The starting design was an antibody Fv, made of heavy-chain (HC) and light-chain (LC) variable domains, modelled against the chemotaxis protein CheW from Caldicellulosiruptor.

Starting design: VH: EVQLVESGGGLVQPGGSLRLSCAASGLTLSDFDMSWVRQAPGKGLEWVSVFEDDGDTYNADSVKGRFTISRDNSKNTLYLQMNSLRAEDTAVYYCARIFFIPELDVWGQGTTVTVSS VL: DIQMTQSPSSLSASVGDRVTITCRASQSIGVLLNWYQQKPGKAPKLLIYATVNLKSGVPSRFSGSGSGTDFTLTISSLQPEDFAIYYCQELYSDSPLKTFGPGTKVDIK

Target: MEQYLIFRLADEHYGLNVNNIENIEKLMPITRVPHTKEYVKGVINLRGEIVPVIDLREKIGVEKEDFGEETRILIVNWKSEFKVGLIIDEVLDVVYLSKEDFDQATRDRNEFKFSIAKYNGLLINIINLEDVLFEKTEEV

This is the structural model for those sequences.
């Protein structure tokens, strides 16, 4: 049983293990970096630390909403090695999920494969951070 | 562990050709932009060529028309075909992964190309 | 095209010294600058990205600062393993090929 942040990208629901999440921030000014992938929005100045920011909606290939009051930047720290901000549309809840909450089925979206969990009548696409940020090692 | 291992360097006469290989392990090359960077003896770093993950390529003006970067996804290997080699192409050639902003976060050990009569 | 310069081109220092290396861009690049370390006979390694961010595993004695045209790499207390050539690289060009600085060699005194 592990704790997950449940959030929205467009009209879809996603979950990420809280162990990966350092902070949740409101939007702040993003400085563009030229000639980067479309989903790399640039860098932010997070209290003197310069953190790269990606648009998770663009990375996964879901429809972008305009930024709004509910838009957040998830500050994630992958294996204490890499800190990056992930733009999401809305934080919904923090929940515990156990094996019983997971479906055997997976969902494919573009090049990504998500585990599916059931929460409060919703189907939640569970993100493995490494698979979204970096391509899977040793799997082709 | 992510590793890049270059090979294919050697001694070649001016006007000759070589093909460099960069074998990757711990990452899938097709998911990243990749590059070749060279360093002439006693000189600094020069970015030579880029293979973008979608298949687009870019070469520095100094090698345009002579060098061709390519990728074989089934072998997870990046290549640099070097034709019409010149003395100024003498260098250590590094394979490097281009990351988010864009930093070269993983480098191979390099392979040496010497162009001389 | 963006020209990058580094100063000094070389320096000698003792273990324990504070070392400062400067990188200058021919036009403002904001905070879009990386630093690389290259030890003798080895490939370069990413040290600092986006002016201030230490790559994972880089000792805290390394720090970066600056913005606009002037950037500084500082080693607060030089160690034997820090003798290397240090390169900066701009990230501002709207081109897949970014410019490296010419390098600064740090030698043991």
């Amino acid at each position: 049983m592990e704790q997950y942040l449940i959030f929205r990208l467009a009209d879809e629901h996603y979950g990420l293990n809280v162990n990966n999440i350092e902070n949740i921030e409101k939007l702040m000014p993003i400085t563009r970096v030229p000639h980067t992938k479309e989903y790399v929005k640039g860098v932010i100045n997070l209290r003197g630390e310069i953190v790269p920011v990606i648009d998770l909606r663009e990375k996964i290939g879901v429809e972008k909403e305009d930024f709004g009051e509910e838009t957040r930047i998830l500050i994630v720290n992958w294996k204490s090695e890499f800190k990056v901000g992930l733009i999401i549309d809305e934080v919904l809840d923090v929940v515990y999920l156990s094996k019983e909450d997971f479906d055997q089925a997976t969902r494919d979206r573009n090049e990504f494969k998500f585990s599916i969990a059931k929460y409060n009548g919703l189907l939640i696409n569970i993100i493995n951070l490494e698979d979204v940020l970096f391509e899977k090692t040793e799997e082709v | 562990e992510v590793q890049l291992v270059e090979s294919g360097g050697g001694l070649v006469q001016p006007g000759g050709s070589l093909r460099l290989s960069c074998a990757a392990s711990g990452l899938t090359l097709s998911d990243f932009d990749m590059s070749w960077v060279r360093q002439a003896p006693g000189k600094g770093l020069e970015w030579v060529s880029v293979f973008e993950d979608d298949g687009d390529t870019y070469n520095a003006d100094s090698v345009k028309g002579r060098f061709t970067i390519s990728r074989d996804n089934s072998k997870n290997t990046l290549y640099l075909q070097m034709n019409s080699l010149r003395a100024e192409d003498t260098a250590v050639y590094y394979c490097a992964r281009i990351f988010f902003i864009p930093e070269l976060d993983v480098w191979g050990q390099g392979t040496t190309v010497t162009v001389s009569s | 095209d963006i020209q990058m310069t580094q100063s000094p081109s070389s320096l000698s220092a003792s273990v324990g010294d504070r070392v400062t290396i400067t990188c200058r861009a021919s036009q403002s690049i904001g905070v879009l600058l990386n630093w690389y370390q290259q030890k003798p006979g080895k490939a370069p390694k990413l040290l600092i990205y986006a002016t201030v961010n230490l790559k994972s595993g880089v000792p805290s004695r390394f720090s970066g600062s600056g913005s606009g045209t002037d950037f500084t790499l500082t080693i607060s207390s030089l160690q034997p393993e820090d003798f290397a050539i240090y390169y900066c690289q701009e990230l501002y060009s709207d081109s897949p090929l970014k410019t490296f600085g010419p390098g600064t060699k740090v030698d043991i005194k």

All structures and binding changes described here were computational predictions, not experimental observations. Residues are numbered sequentially along each chain, not by an antibody scheme, and those without HC or LC belong to the target.

HC F99, HC F100 and HC I101, in CDR-H3, covered a hydrophobic patch formed by P52, I54, F82, V84, L133 and F134. HC D33 and HC D53 made salt bridges with K37, and HC E52 hydrogen-bonded to H35. The light chain rested against V33, H35, I50, P52 and E81. This design was the first reference.

## Round 1

With HC D53S, LC Y49T and LC N53F, the design was predicted to bind worse, and the reference stood. Originally, HC D53 paired with K37, LC Y49 lay against P52, and LC N53 hydrogen-bonded to the I50 backbone. The variant could not be placed reliably, so loss of these interactions was only a plausible cause.

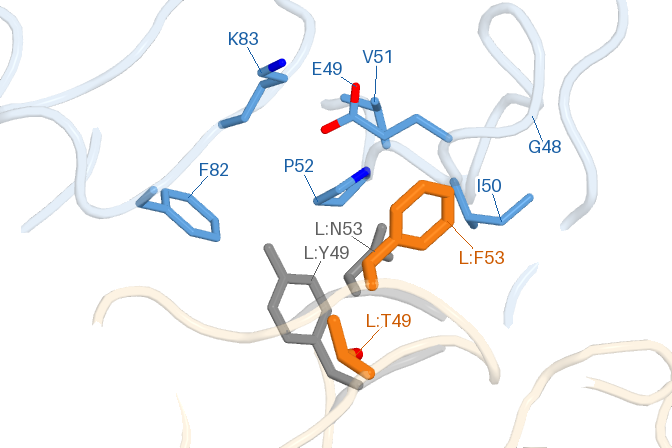
LC N53F and LC Y49T overlaid on the reference pose near I50 and P52, with old side chains gray, new ones orange and target residues blue. Dashes in these pictures mark polar contacts in a single prediction; the text counts only contacts that most of the models share.

## Round 2

HC E52W, HC F100H and HC I101M came out far behind in the prediction and were dropped. No dependable pose emerged. Bulky tryptophan replaced the hydrogen-bond partner of H35, polar histidine replaced a ring set among I54, F82, V84 and L133, and flexible methionine replaced the isoleucine on P52. Any of these could have been costly.

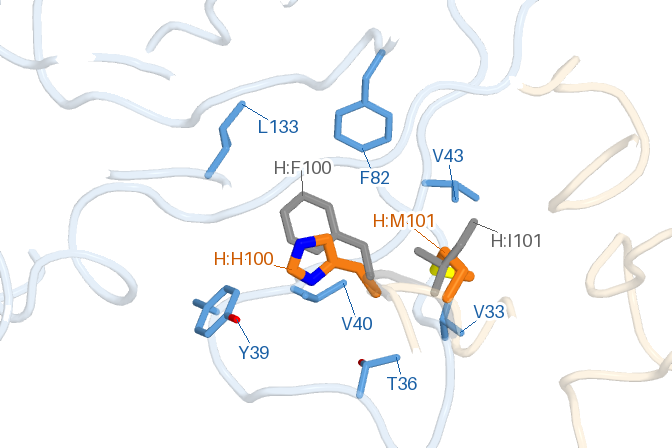
HC F100H and HC I101M overlaid on the reference pose near V33, V40, F82 and L133.

## Round 3

LC A50V, LC S56F and LC S95G left predicted binding about the same and were not kept. The larger side chains met the same partners, LC V50 on I50 and LC F56 on E81, while LC G95 grazed H35 as serine had. Elsewhere, HC F100 lost contact with L133.

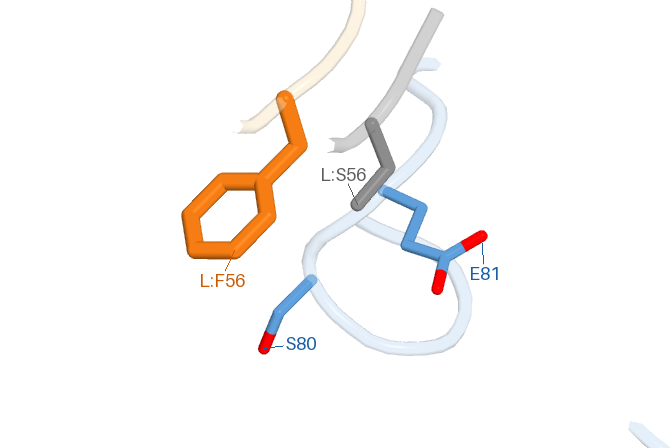
LC S56F beside S80 and E81.

## Round 4

The variant carrying HC D31N and LC P96A was predicted to bind better and became the reference. HC D31 had sat near the like-charged E111, whereas the neutral asparagine settled against F134 and E135. LC A96 retained proline's contact with H35. Relief of charge repulsion was a reasonable explanation, although neither mutation was tested alone.

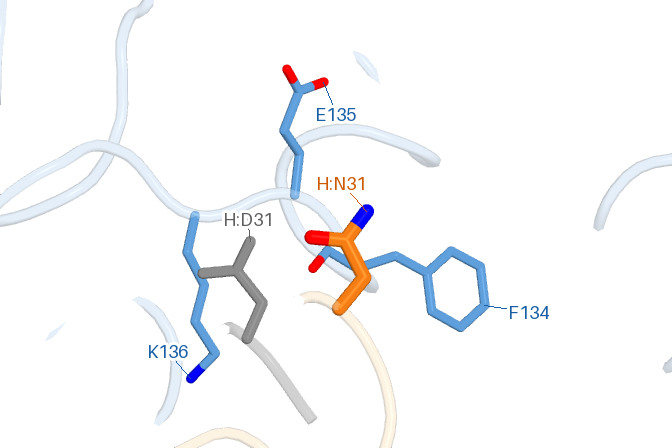
HC D31N with F134, E135 and K136.

## Round 5

LC L32G with LC D94Y was predicted to bind far worse and was discarded. Glycine removed the side chain that had covered V33, and tyrosine added bulk where aspartate had only brushed P34 and H35. Lost packing or crowding might have been responsible, but there was no trustworthy pose to check.

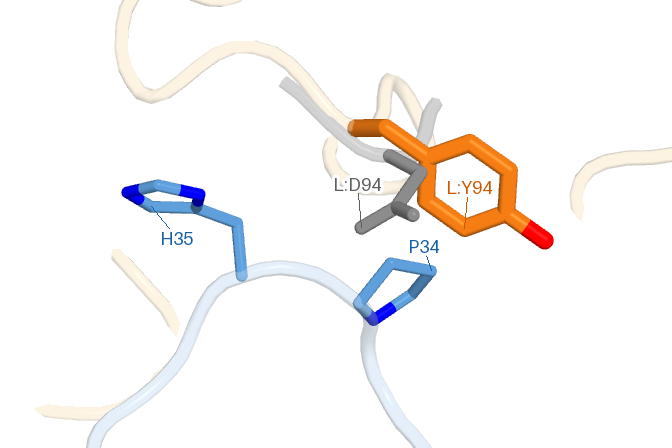
LC D94Y next to P34 and H35.

## Round 6

HC F100E and LC S56Y came out behind in the prediction, leaving the reference in place. HC F100 had nestled against F82, L133 and F134, but glutamate only skimmed T36, Y39, V40, I54 and L133. LC Y56 lay against S80 and E81, where serine had scarcely reached E81. A charge probably suited the hydrophobic patch poorly.

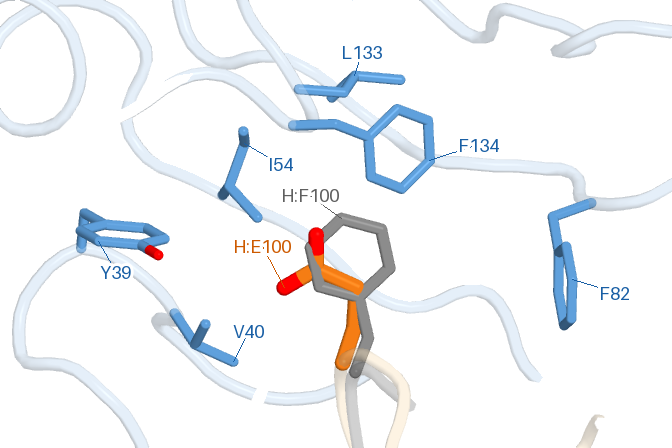
HC F100E among V40, I54, F82, L133 and F134.

## Round 7

Together, HC I98S, HC F100I and LC Y92N came out ahead in the prediction and were carried forward. HC I100 engaged V40, P52 and V84 instead of the ring's F82, L133 and F134, suggesting that a branched aliphatic group fitted this part of the patch. HC position 98 had no stable target contact before or after, and LC position 92 stayed at the fringe of P34.

New contacts also joined HC F32 to F82, HC D53 to E135 and HC D54 to K37, while LC V31 left I50. The gain could not be assigned to one mutation.

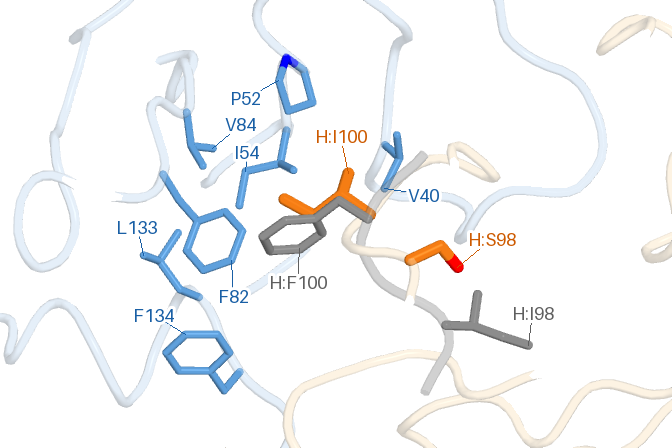
HC F100I and HC I98S with V40, P52, F82 and V84.

## Round 8

The prediction hardly moved with HC P102N and LC D94E, and neither was retained. HC N102 traded proline's packing on V33 for a hydrogen bond to the H35 backbone. LC E94 kept its backbone hydrogen bond to H35 and added P34 packing and a salt bridge with R32. Other contacts formed too, but those gained by HC F32, HC D53 and HC D54 in round 7 disappeared, perhaps cancelling any benefit.

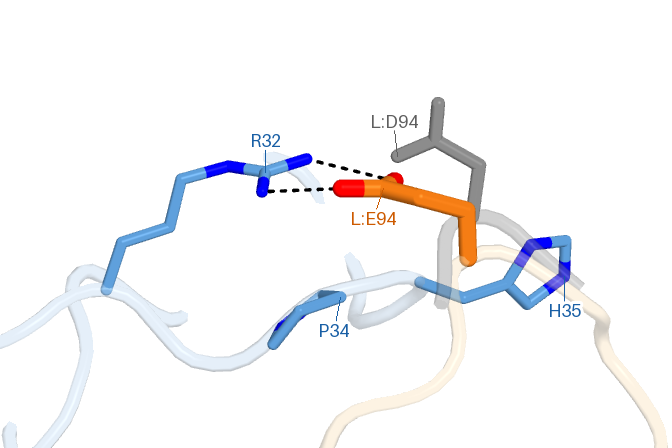
LC D94E near R32, P34 and H35.

## Round 9

HC I100F and LC L91V put the design far behind in the prediction, without a reliable pose, and were set aside. HC I100 had contacted V40, P52 and V84, while LC L91 had only grazed V33 and P34. Because earlier designs had accommodated phenylalanine, the size of the loss hinted at a structural role for LC L91 or at altered surroundings for the ring.

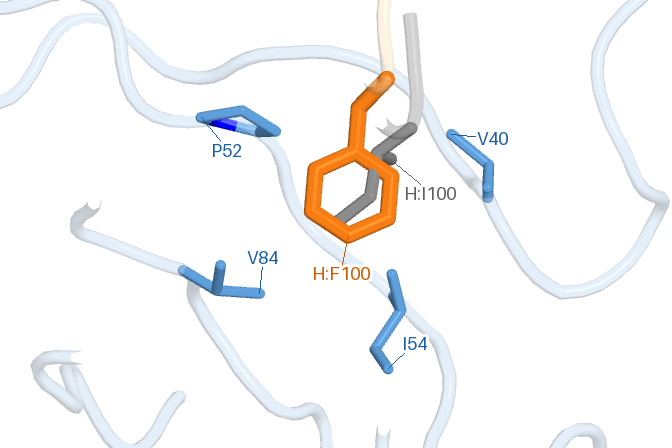
HC I100F with V40, P52, I54 and V84.

## Round 10

The combination of HC E52S, HC D54N and HC F99I was predicted to bind much worse and was not adopted. HC S52 lost the hydrogen bond to H35, and HC N54 lost the K37 salt bridge and the E135 contact. HC I99 still met F82 and F134, although the salt bridge from HC R97 to E81 vanished. Removing the CDR-H2 carboxylates seemed the likeliest cause.

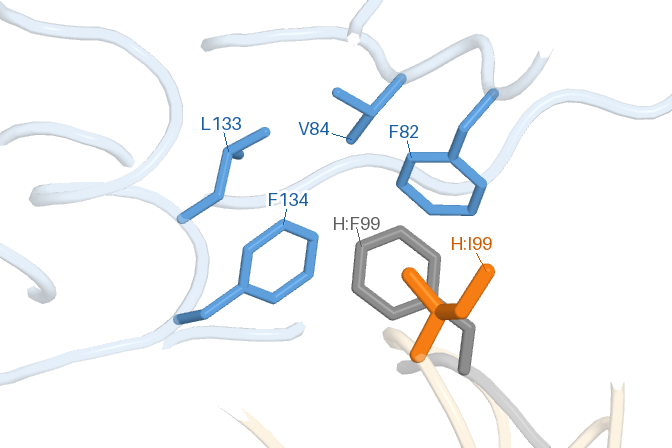
HC F99I beside F82, V84, L133 and F134.

## Round 11

LC Y49D and LC N92S were predicted to improve binding, giving a new reference. At framework position LC 49, aspartate stayed against I50 but lacked tyrosine's hydrogen bond to its backbone. LC S92 touched P34 as lightly as asparagine had, and LC L32 gained contact with T31. These small shifts did not clearly explain the result.

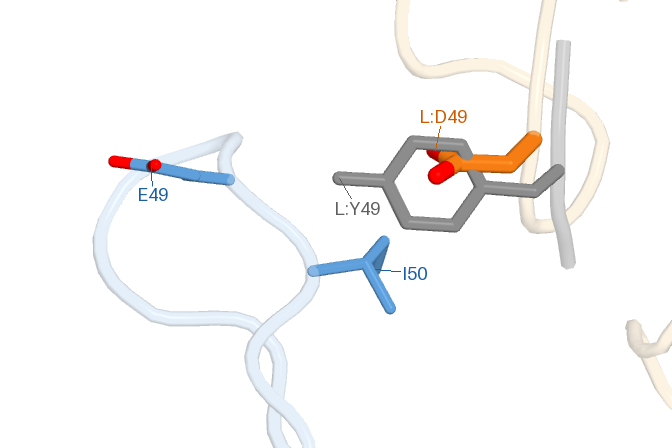
LC Y49D next to E49 and I50.

## Round 12

With HC N31R, HC G55Y and HC F99V, the design came out behind in the prediction, so the reference held. HC R31 remained on F134 but approached the like-charged K79. The smaller HC V99 kept F82 and lost F134, while HC Y55 merely skirted K136 to E139, where glycine had made no lasting contact. Repulsion and thinner hydrophobic packing may both have contributed.

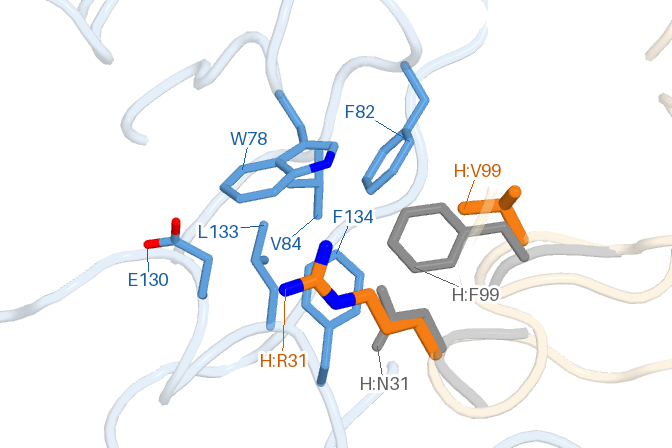
HC F99V and HC N31R with W78, F82, L133 and F134.

## Round 13

A variant with HC P102N and LC S92N was predicted to bind worse and was dropped. Proline's packing on V33 gave way to glancing contacts from V33 to T36, without the hydrogen bond seen in round 8. LC N92 remained marginal at P34, and HC I100 lost I54. Looser CDR-H3 packing was a possible reason.

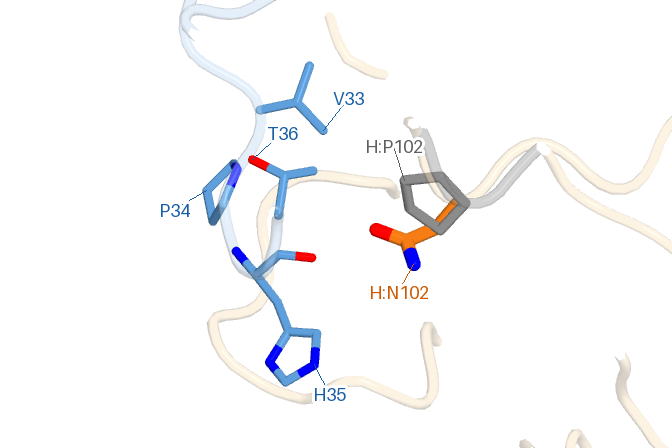
HC P102N along V33, P34, H35 and T36.

## Round 14

HC Y58L, HC P102S and LC S92Y came out roughly level in the prediction and were not carried forward. HC L58 gave up H35, HC S102 left V33 for a faint touch on F82, and HC I100 lost V40, I54 and V84. Firmer packing of LC Y92 on P34, HC F32 on F134 and HC I101 on P52 may have compensated.

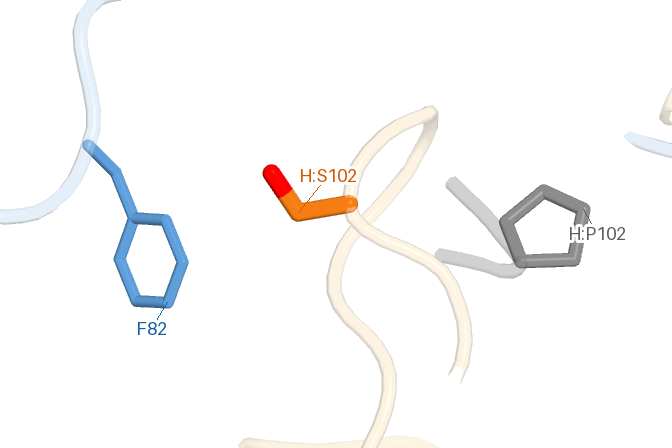
HC P102S near F82, with the reference binder overlaid on the variant's pose.

## Round 15

LC K55Q and LC D94E made little difference to predicted binding, and the reference was unchanged. Neither residue at LC position 55 engaged the target steadily. LC E94 again reached R32, but the backbone hydrogen bond to H35 was lost, as was the contact of HC I100 with I54, suggesting an even trade.

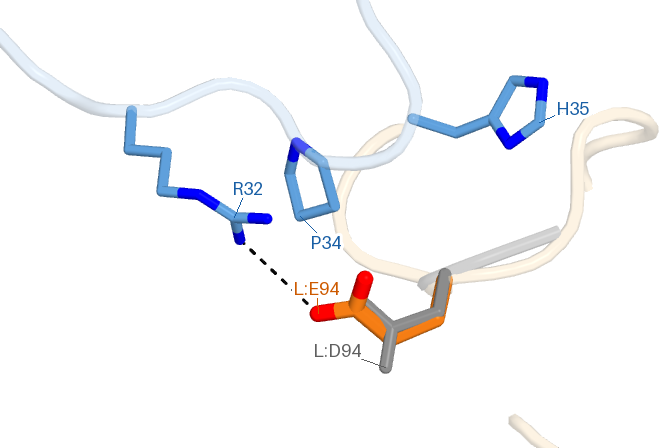
LC D94E with R32, P34 and H35.

## The final design and the target's preferences

The best design was that of round 11, which was predicted to bind far better than the start and had a confidently modelled interface. Its net mutations were HC D31N, HC I98S, HC F100I, LC Y49D, LC Y92S and LC P96A.

Final design: VH: EVQLVESGGGLVQPGGSLRLSCAASGLTLSNFDMSWVRQAPGKGLEWVSVFEDDGDTYNADSVKGRFTISRDNSKNTLYLQMNSLRAEDTAVYYCARSFIIPELDVWGQGTTVTVSS VL: DIQMTQSPSSLSASVGDRVTITCRASQSIGVLLNWYQQKPGKAPKLLIDATVNLKSGVPSRFSGSGSGTDFTLTISSLQPEDFAIYYCQELSSDSALKTFGPGTKVDIK

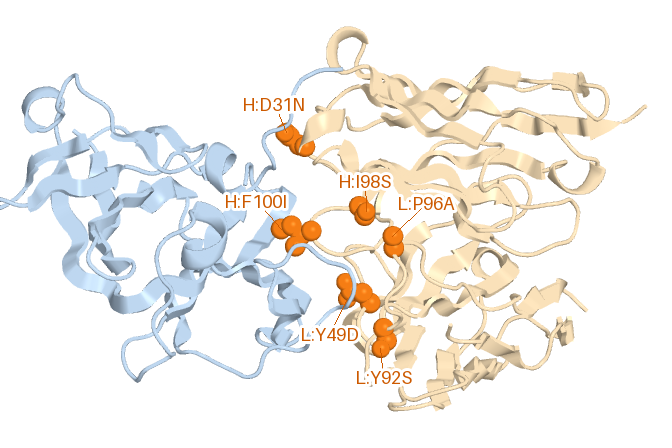
The whole final complex, with the target pale blue, the binder pale orange and side chains that differ from the start as orange spheres.

The predictions favored a hydrophobic CDR-H3: phenylalanine at HC 99 against F82 and F134, isoleucine at HC 100 against V40, P52, I54 and V84, and HC I101 and HC P102 over V33. Beside it, they favored an acidic CDR-H2, with HC E52, HC D53 and HC D54 gathered around K37 and HC E52 also bonded to H35. Neutral asparagine suited HC 31, where either charge met a like charge. In the preferred light chain, LC L32 covered T31 and V33, while LC D49, LC A50 and LC N53 lay against I50.

The predictions disfavored variants that put glutamate or histidine at HC 100, shrank HC F99 or LC L32, or removed CDR-H2 carboxylates, and an added salt bridge to R32 brought no net gain. Because mutations always came in groups, these preferences were better supported in combination than singly.